A minibinder for a Streptomyces Ig-like domain

The target was an Ig-like domain-containing protein from Streptomyces, possibly represented here by a single domain. Its binding site spanned several strands and their adjoining loops.

Target sequence: MHKNLLRASAVGAASIAFCALISVSQSATAAQTCSGATSNGRIQSMPGAIPEAQLNAPVCVESLPEGKVRGKATVNWAFINDGQSDLTSKRFTSFKVTTRLESRAPGGADAVVNSKTCDLTATINANAEGSLTCLTPAAILDPSKQWSGDATVVYDIEGDAKGAITWQLTGSPLMS

Starting binder, a helical protein of 65 residues: MEELIKKFKELYERMMKLGKLKDYFFQFFARIFLRHAKKPDDPEAIEQAKIILDNIEQYINELEQ

Here is the predicted structure of the unmutated complex.
Amino acid sequence: MHKNLLRASAVGAASIAFCALISVSQSATAAQTCSGATSNGRIQSMPGAIPEAQLNAPVCVESLPEGKVRGKATVNWAFINDGQSDLTSKRFTSFKVTTRLESRAPGGADAVVNSKTCDLTATINANAEGSLTCLTPAAILDPSKQWSGDATVVYDIEGDAKGAITWQLTGSPLMS
Amino acid sequence: MEELIKKFKELYERMMKLGKLKDYFFQFFARIFLRHAKKPDDPEAIEQAKIILDNIEQYINELEQ
Repeated sequence: MHKNLLRASAVGAASIAFCALISVSQSATAAQTCSGATSNGRIQSMPGAIPEAQLNAPVCVESLPEGKVRGKATVNWAFINDGQSDLTSKRFTSFKVTTRLESRAPGGADAVVNSKTCDLTATINANAEGSLTCLTPAAILDPSKQWSGDATVVYDIEGDAKGAITWQLTGSPLMS
Repeated sequence: MEELIKKFKELYERMMKLGKLKDYFFQFFARIFLRHAKKPDDPEAIEQAKIILDNIEQYINELEQ
């Protein structure tokens, strides 16, 4: 009576359910628009015996309940050393992420609505690998505007005598 | 944490089916997940494990397209 229809529906429902489960999970926590999973990659040479830093920093704009929106940047890091971690060396004198929530009128220029500077220095020095998220304060979503996230990383490497390095990240696509 | 480890194993199997277990970004993200998974009672580690798993899944979705 309906096993063939259920089988075809189950195949379509299974495919939709995998995508819908991902989408429903995102809807239950927040919907976001991001710069791609591997965006903003960098391999940073480190002085002395410190392994190279692998860095990756996706940037998102995220819709929240109650008609709110925020910017989000996540920094992922690991130090390459043939499978061993160097947890004893101070790597950075400073490592900071500034995340910006931006909006624009259609056809207009981006304006910063909210920003947040997060200091990752202690955490990235203490852990050979890790992941930290820097969130802007939330703002009221104005539906007449187009919204995006952006971020800048500024870090200063211990002992390399080159001063601060500014790493301008590729921001998220527009949300609306 | 146990639910997150189960999810990671599912993502691992998807990468294995793609023949990409040695993929640079998969190994990079997996190393980060496993670091957080060593702290199963730390609310921050649990949150960051969720974040990195979502990133791994997004990456695999991109590869499967």

All structures and binding effects described here were computed rather than measured. Initially, helix 2 of the binder placed F28 against target Q54, N56, N76, W77 and A78, while helix 3 ran from target S131 and T74 to the loop holding target A37 and T38. Each round edited the best binder so far, called the working design.

Round 1 changed I to N at position 32, Q to H at position 48 and Y to M at position 59. Binder I32 had rested on target G130, Q48 on target S131 and L132, and Y59 on target A37 and T38. The variant was predicted to grip far less firmly than the starting design. It could not be placed reliably on the target, perhaps because separate patches had been disturbed at once.

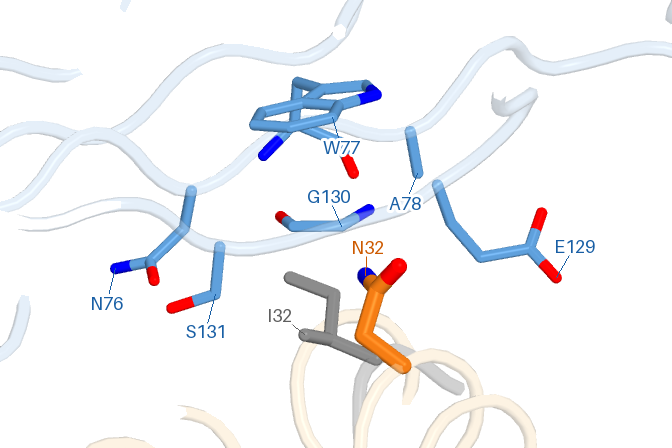
I to N at position 32, overlaid on the earlier pose near target N76 and G130, with the old side chain gray, the new one orange and target residues blue. In every panel, a dashed line is a polar contact in that particular model; some don't hold up in repeat predictions, and the text doesn't count them.

Round 2 changed K to R at position 7 and K to I at position 9, in helix 1, where neither lysine had steady target contact. The computed effect on binding was strongly favorable, and this became the working design. Neither new residue engaged the target steadily, but binder H36 and Q48 gained hydrogen bonds to target S131 and T133, respectively, and binder I51 reached target K72. The effect may have been indirect; contacts at the edited positions did not explain it.

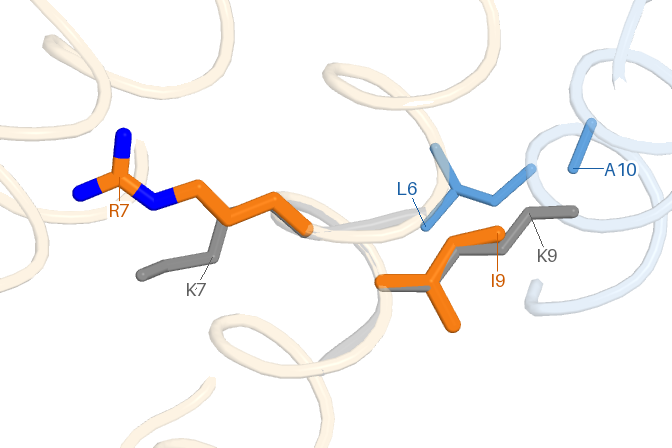
K to R at position 7 and K to I at position 9, with the old binder overlaid on the new pose and target L6 and A10 drawn.

Round 3 changed I to S at position 52 and N to I at position 55, in helix 3. Binder I52 had grazed target N76, while N55 lay against target A37 and hydrogen-bonded to its backbone. Versus the working design, the variant was predicted to bind far worse. No dependable pose emerged. Isoleucine cannot supply asparagine's side-chain hydrogen bond, and serine may have weakened the binder's own packing.

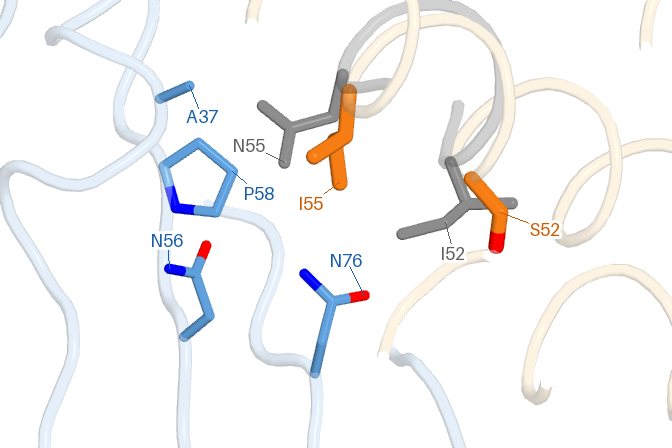
I to S at position 52 and N to I at position 55, near target A37 and N76.

Round 4 changed E to V at position 3, R to V at position 31 and H to N at position 36. Binder E3 had no steady contact, but in helix 2, R31 formed a salt bridge with target E129 and H36 a hydrogen bond with target S131. With these edits, the model showed much looser binding. Binder V31 still touched target E129, but both polar links disappeared and the pose shifted. Binder R35 took over the salt bridge, apparently without making up the loss.

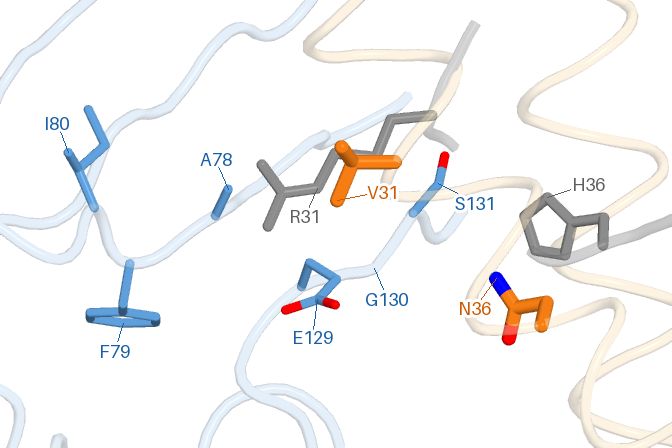
R to V at position 31 and H to N at position 36, near target E129 and S131.

Round 5 changed L to V at position 21, a loop site without steady contact, and I to V at position 51, where isoleucine lay against target K72, T74 and T133. For predicted binding this was a non-event, and the working design stayed. Binder V51 kept target K72 and T74 but lost T133, suggesting that a slightly smaller side chain sufficed.

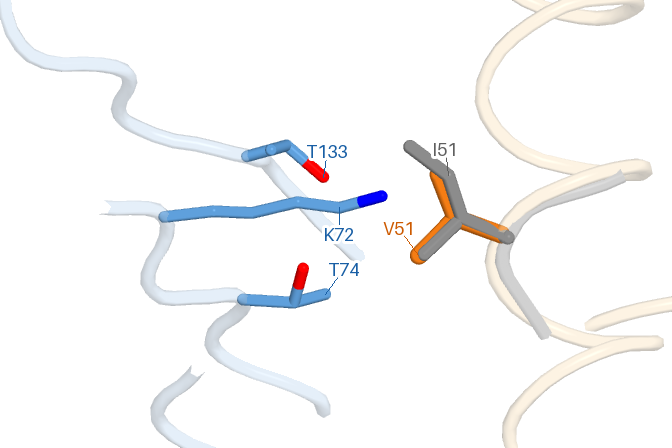
I to V at position 51, near target K72, T74 and T133.

Round 6 changed I to S at position 32 and Q to W at position 48. Binder I32 had covered target N76 and G130, while Q48 hydrogen-bonded to target S131 and T133. The resulting binder was expected to grip far less firmly. Its placement was uncertain. Serine offers little nonpolar surface, and bulky tryptophan probably could not reproduce glutamine's bonds along the strand.

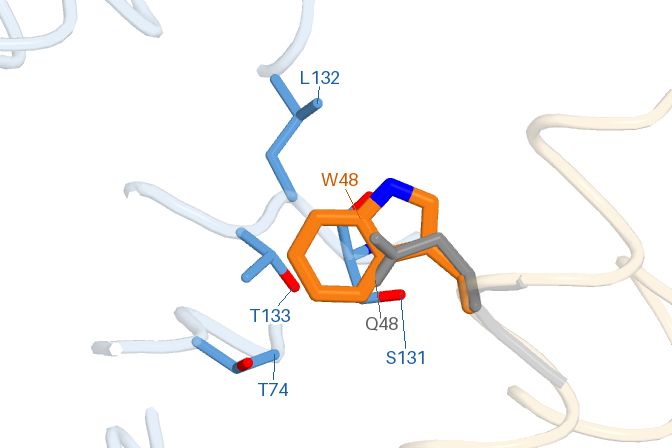
Q to W at position 48, overlaid on the earlier pose near target S131, L132 and T133.

Round 7 changed R to F at position 35 and I to E at position 51. Binder R35 had hydrogen-bonded to target N127 and touched target E129; I51 lay on target K72, T74 and T133. The computed verdict was favorable, and both edits entered the working design. Binder F35 spread over target N127, E129 and G130, while E51 formed a salt bridge with target K72 and a hydrogen bond with target T74. Either the ring's broad contact or the charge pairing could have helped.

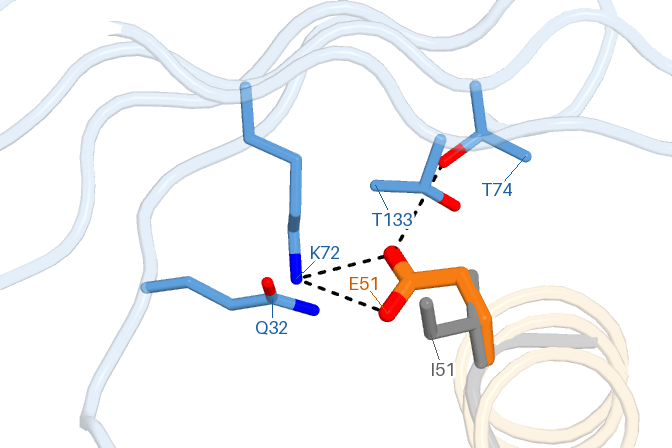
I to E at position 51, near target K72, T74 and T133.

Round 8 changed E to Y at position 3, which lacked steady contact, and E to D at position 51, the partner of target K72 and T74. Against the working design, the variant was modelled to bind worse. Binder Y3 found no steady partner. Binder D51 kept the salt bridge and hydrogen bond but no longer nestled against target K72, so its shorter reach may have mattered.

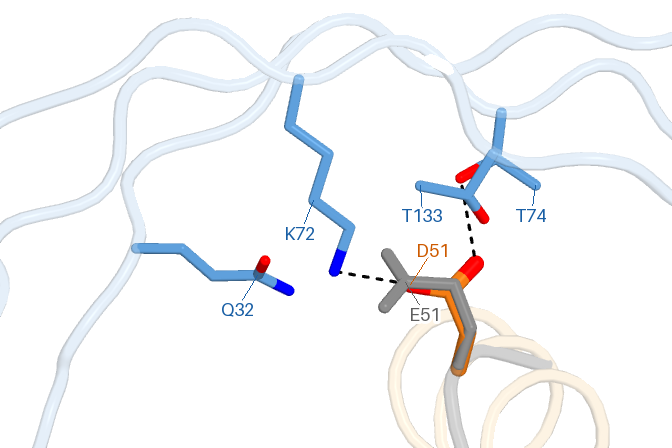
E to D at position 51, near target K72 and T74.

Round 9 changed M to E at position 16, a helix 1 site without steady contact, and E to I at position 51, where glutamate bonded to target K72 and T74. Predicted binding held about steady, and neither edit was kept. Binder E16 made no lasting contact, and I51 lay against target K72, T74 and T133. Nonpolar contact seemed able to replace the polar links, hinting that F35 had mattered more in round 7.

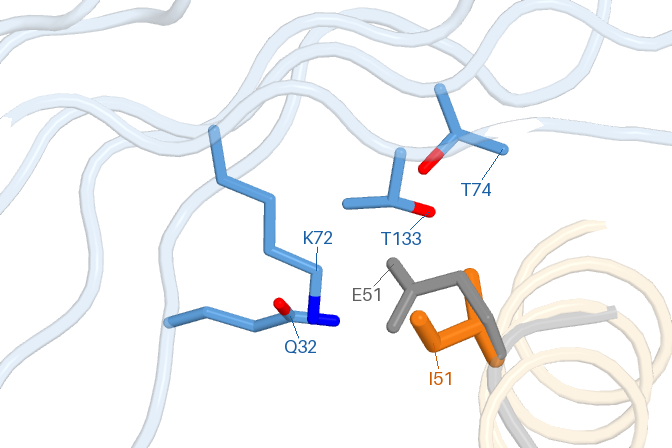
E to I at position 51, near target K72, T74 and T133.

Round 10 changed L to N at position 4, F to L at position 25 and E to I at position 51. Binder L4 had no steady contact, F25 rested on target T38, and E51 paired with target K72 and T74. The combination was a predicted gain and became the working design. Binder N4 made no steady contact, L25 brushed target A37, T38 and N56, and I51 added target T133. Elsewhere, binder E62 settled against target A37. No single edit could be credited, particularly as isoleucine at 51 had also appeared in a neutral round.

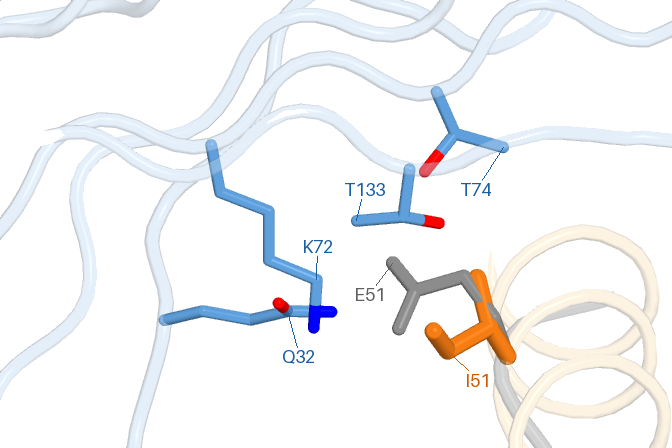
E to I at position 51, with target Q32, K72, T74 and T133.

Round 11 changed Q to L at position 27, which lacked steady contact, and F to H at position 35, whose ring covered target N127, E129 and G130. The variant was predicted to grip about as firmly, and was not adopted. Binder H35 still touched target N127 and E129 and hydrogen-bonded to the latter, suggesting that a polar ring also suited this patch.

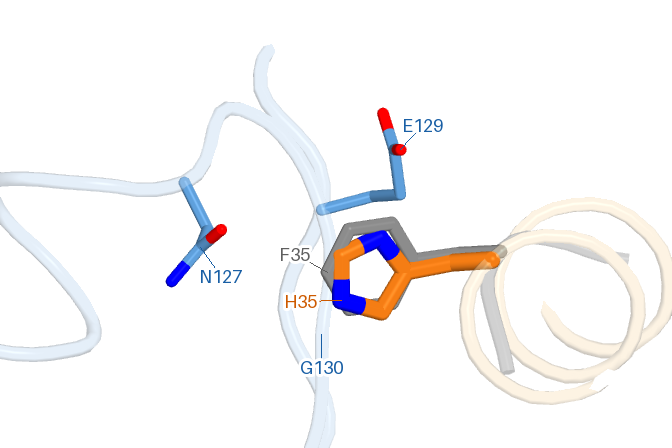
F to H at position 35, near target N127, E129 and G130.

Round 12 changed Y to R at position 24, D to H at position 54 and Q to D at position 58. Binder Y24 had hydrogen-bonded to target Q54, binder D54 grazed target Q32, and binder Q58 bonded to the backbone of target S35. The computed effect was roughly neutral, leaving the working design unchanged. All three replacements made only glancing contacts. The lost bonds may have been worth little, as is common where water competes for them.

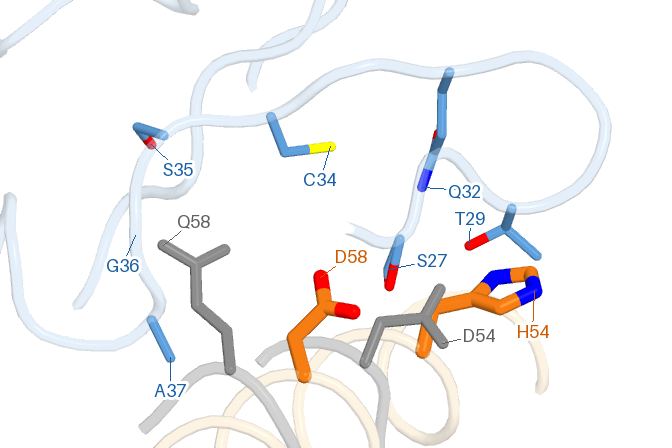
D to H at position 54 and Q to D at position 58, near target Q32, S35 and A37.

Round 13 changed I to K at position 52, which had skimmed target N76, and Y to M at position 59, which had rested on target A37 and T38. Relative to the working design, the variant was predicted to bind far worse. It had no reliable pose. Lysine may have disrupted helix packing, or methionine may have been a poor substitute for a flat ring against the loop. Each position had featured in an earlier large loss, but neither was edited alone.

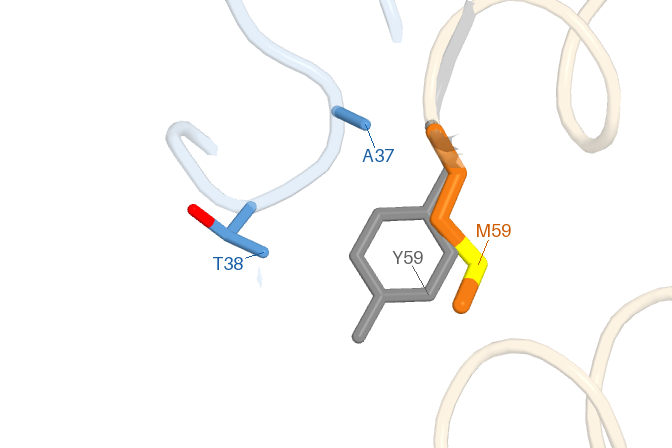
Y to M at position 59, overlaid on the earlier pose near target A37 and T38.

Round 14 changed F to Y at position 28 and D to S at position 54. Binder F28 had sat among target Q54, N56, N76, W77 and A78, whereas binder D54 scarcely reached target Q32. Introducing the pair gave much looser modelled binding. No trustworthy placement was found. The ring's site may have lacked room for a hydroxyl, although the serine could also have contributed.

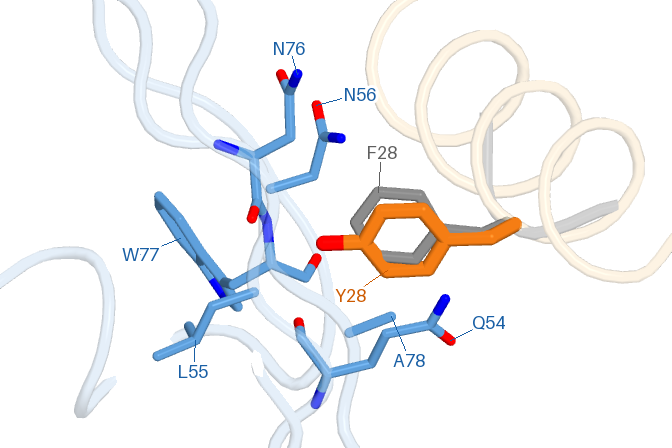
F to Y at position 28, overlaid on the earlier pose near target Q54, N56 and W77.

Round 15 changed F to R at position 35, H to A at position 36 and K to E at position 50. Binder F35 had covered target N127, E129 and G130, H36 bonded to target S131, and K50 had no steady contact. This amounted to a large predicted loss. Binder R35 hydrogen-bonded to target N127 and the E129 backbone, but binder A36 and E50 had no steady partners. The pose shifted, and binder Q48 lost its bonds to target S131 and T133. As in round 4, removing histidine may have loosened the hold on that strand.

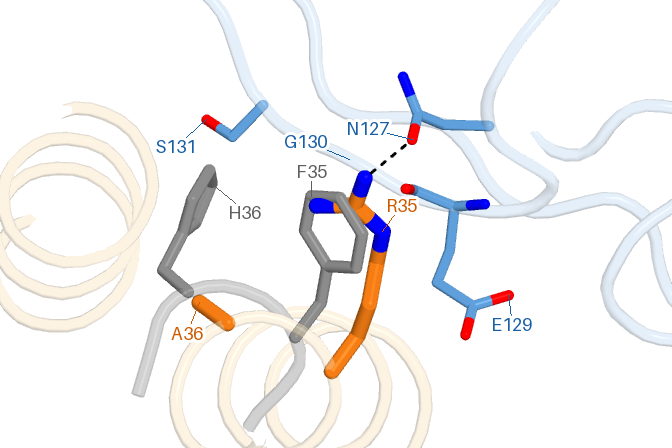
F to R at position 35 and H to A at position 36, near target N127, E129 and S131.

Round 16 changed F to N at position 28, the ring seated across target Q54, N56 and N76 to A78, and N to E at position 55, by then only brushing target P58 and N76. The variant was expected to grip far less firmly. It could not be positioned with confidence, plausibly because a small amide could not fill the ring's place, though the added charge may also have hurt.

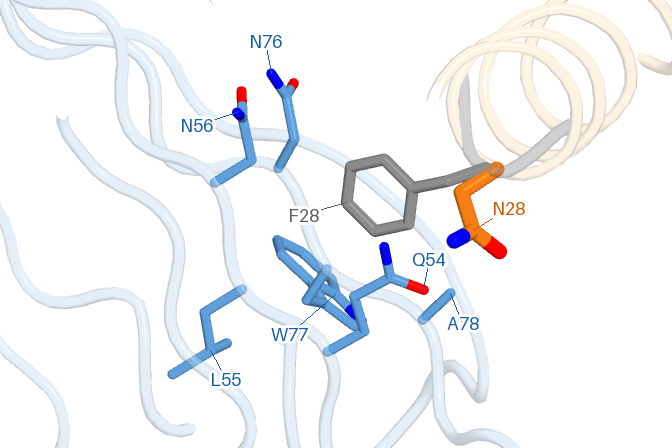
F to N at position 28, overlaid on the earlier pose near target N56, N76 and A78.

The best design was that of round 10, with a confidently modelled interface and far better predicted binding than the start. It differed from the starting binder in carrying N4, R7, I9, L25 and F35.

Final sequence: MEENIKRFIELYERMMKLGKLKDYLFQFFARIFLFHAKKPDDPEAIEQAKIILDNIEQYINELEQ

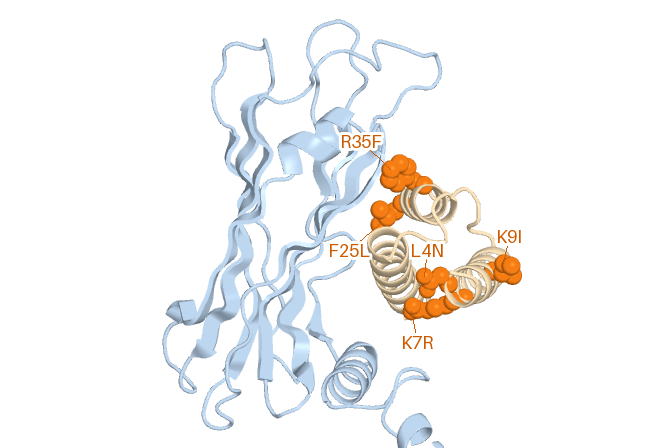
The final complex, with the target pale blue, the binder pale orange and side chains that differ from the start as orange spheres.

On helix 2 of the binder, the predictions favored phenylalanine at 28 across the target's strands, isoleucine at 32 over target G130, arginine at 31 facing target E129, a phenylalanine or histidine ring at 35, and histidine at 36 bonding to target S131. On helix 3, they favored glutamine at 48 for target S131 and T133, and tyrosine at 59 against target A37 and T38. Binder position 51 accepted isoleucine, valine or glutamate, and 24, 54 and 58 tolerated a joint change. Binder R7 and I9 were favored as a pair despite lacking steady target contact.

The predictions argued against tyrosine or asparagine at binder position 28, polar replacements at 32 or 52, rings at 48, aspartate at 51, methionine at 59, and giving up binder R31, H36 or N55. Because these edits all came in combinations, each preference remained an inference.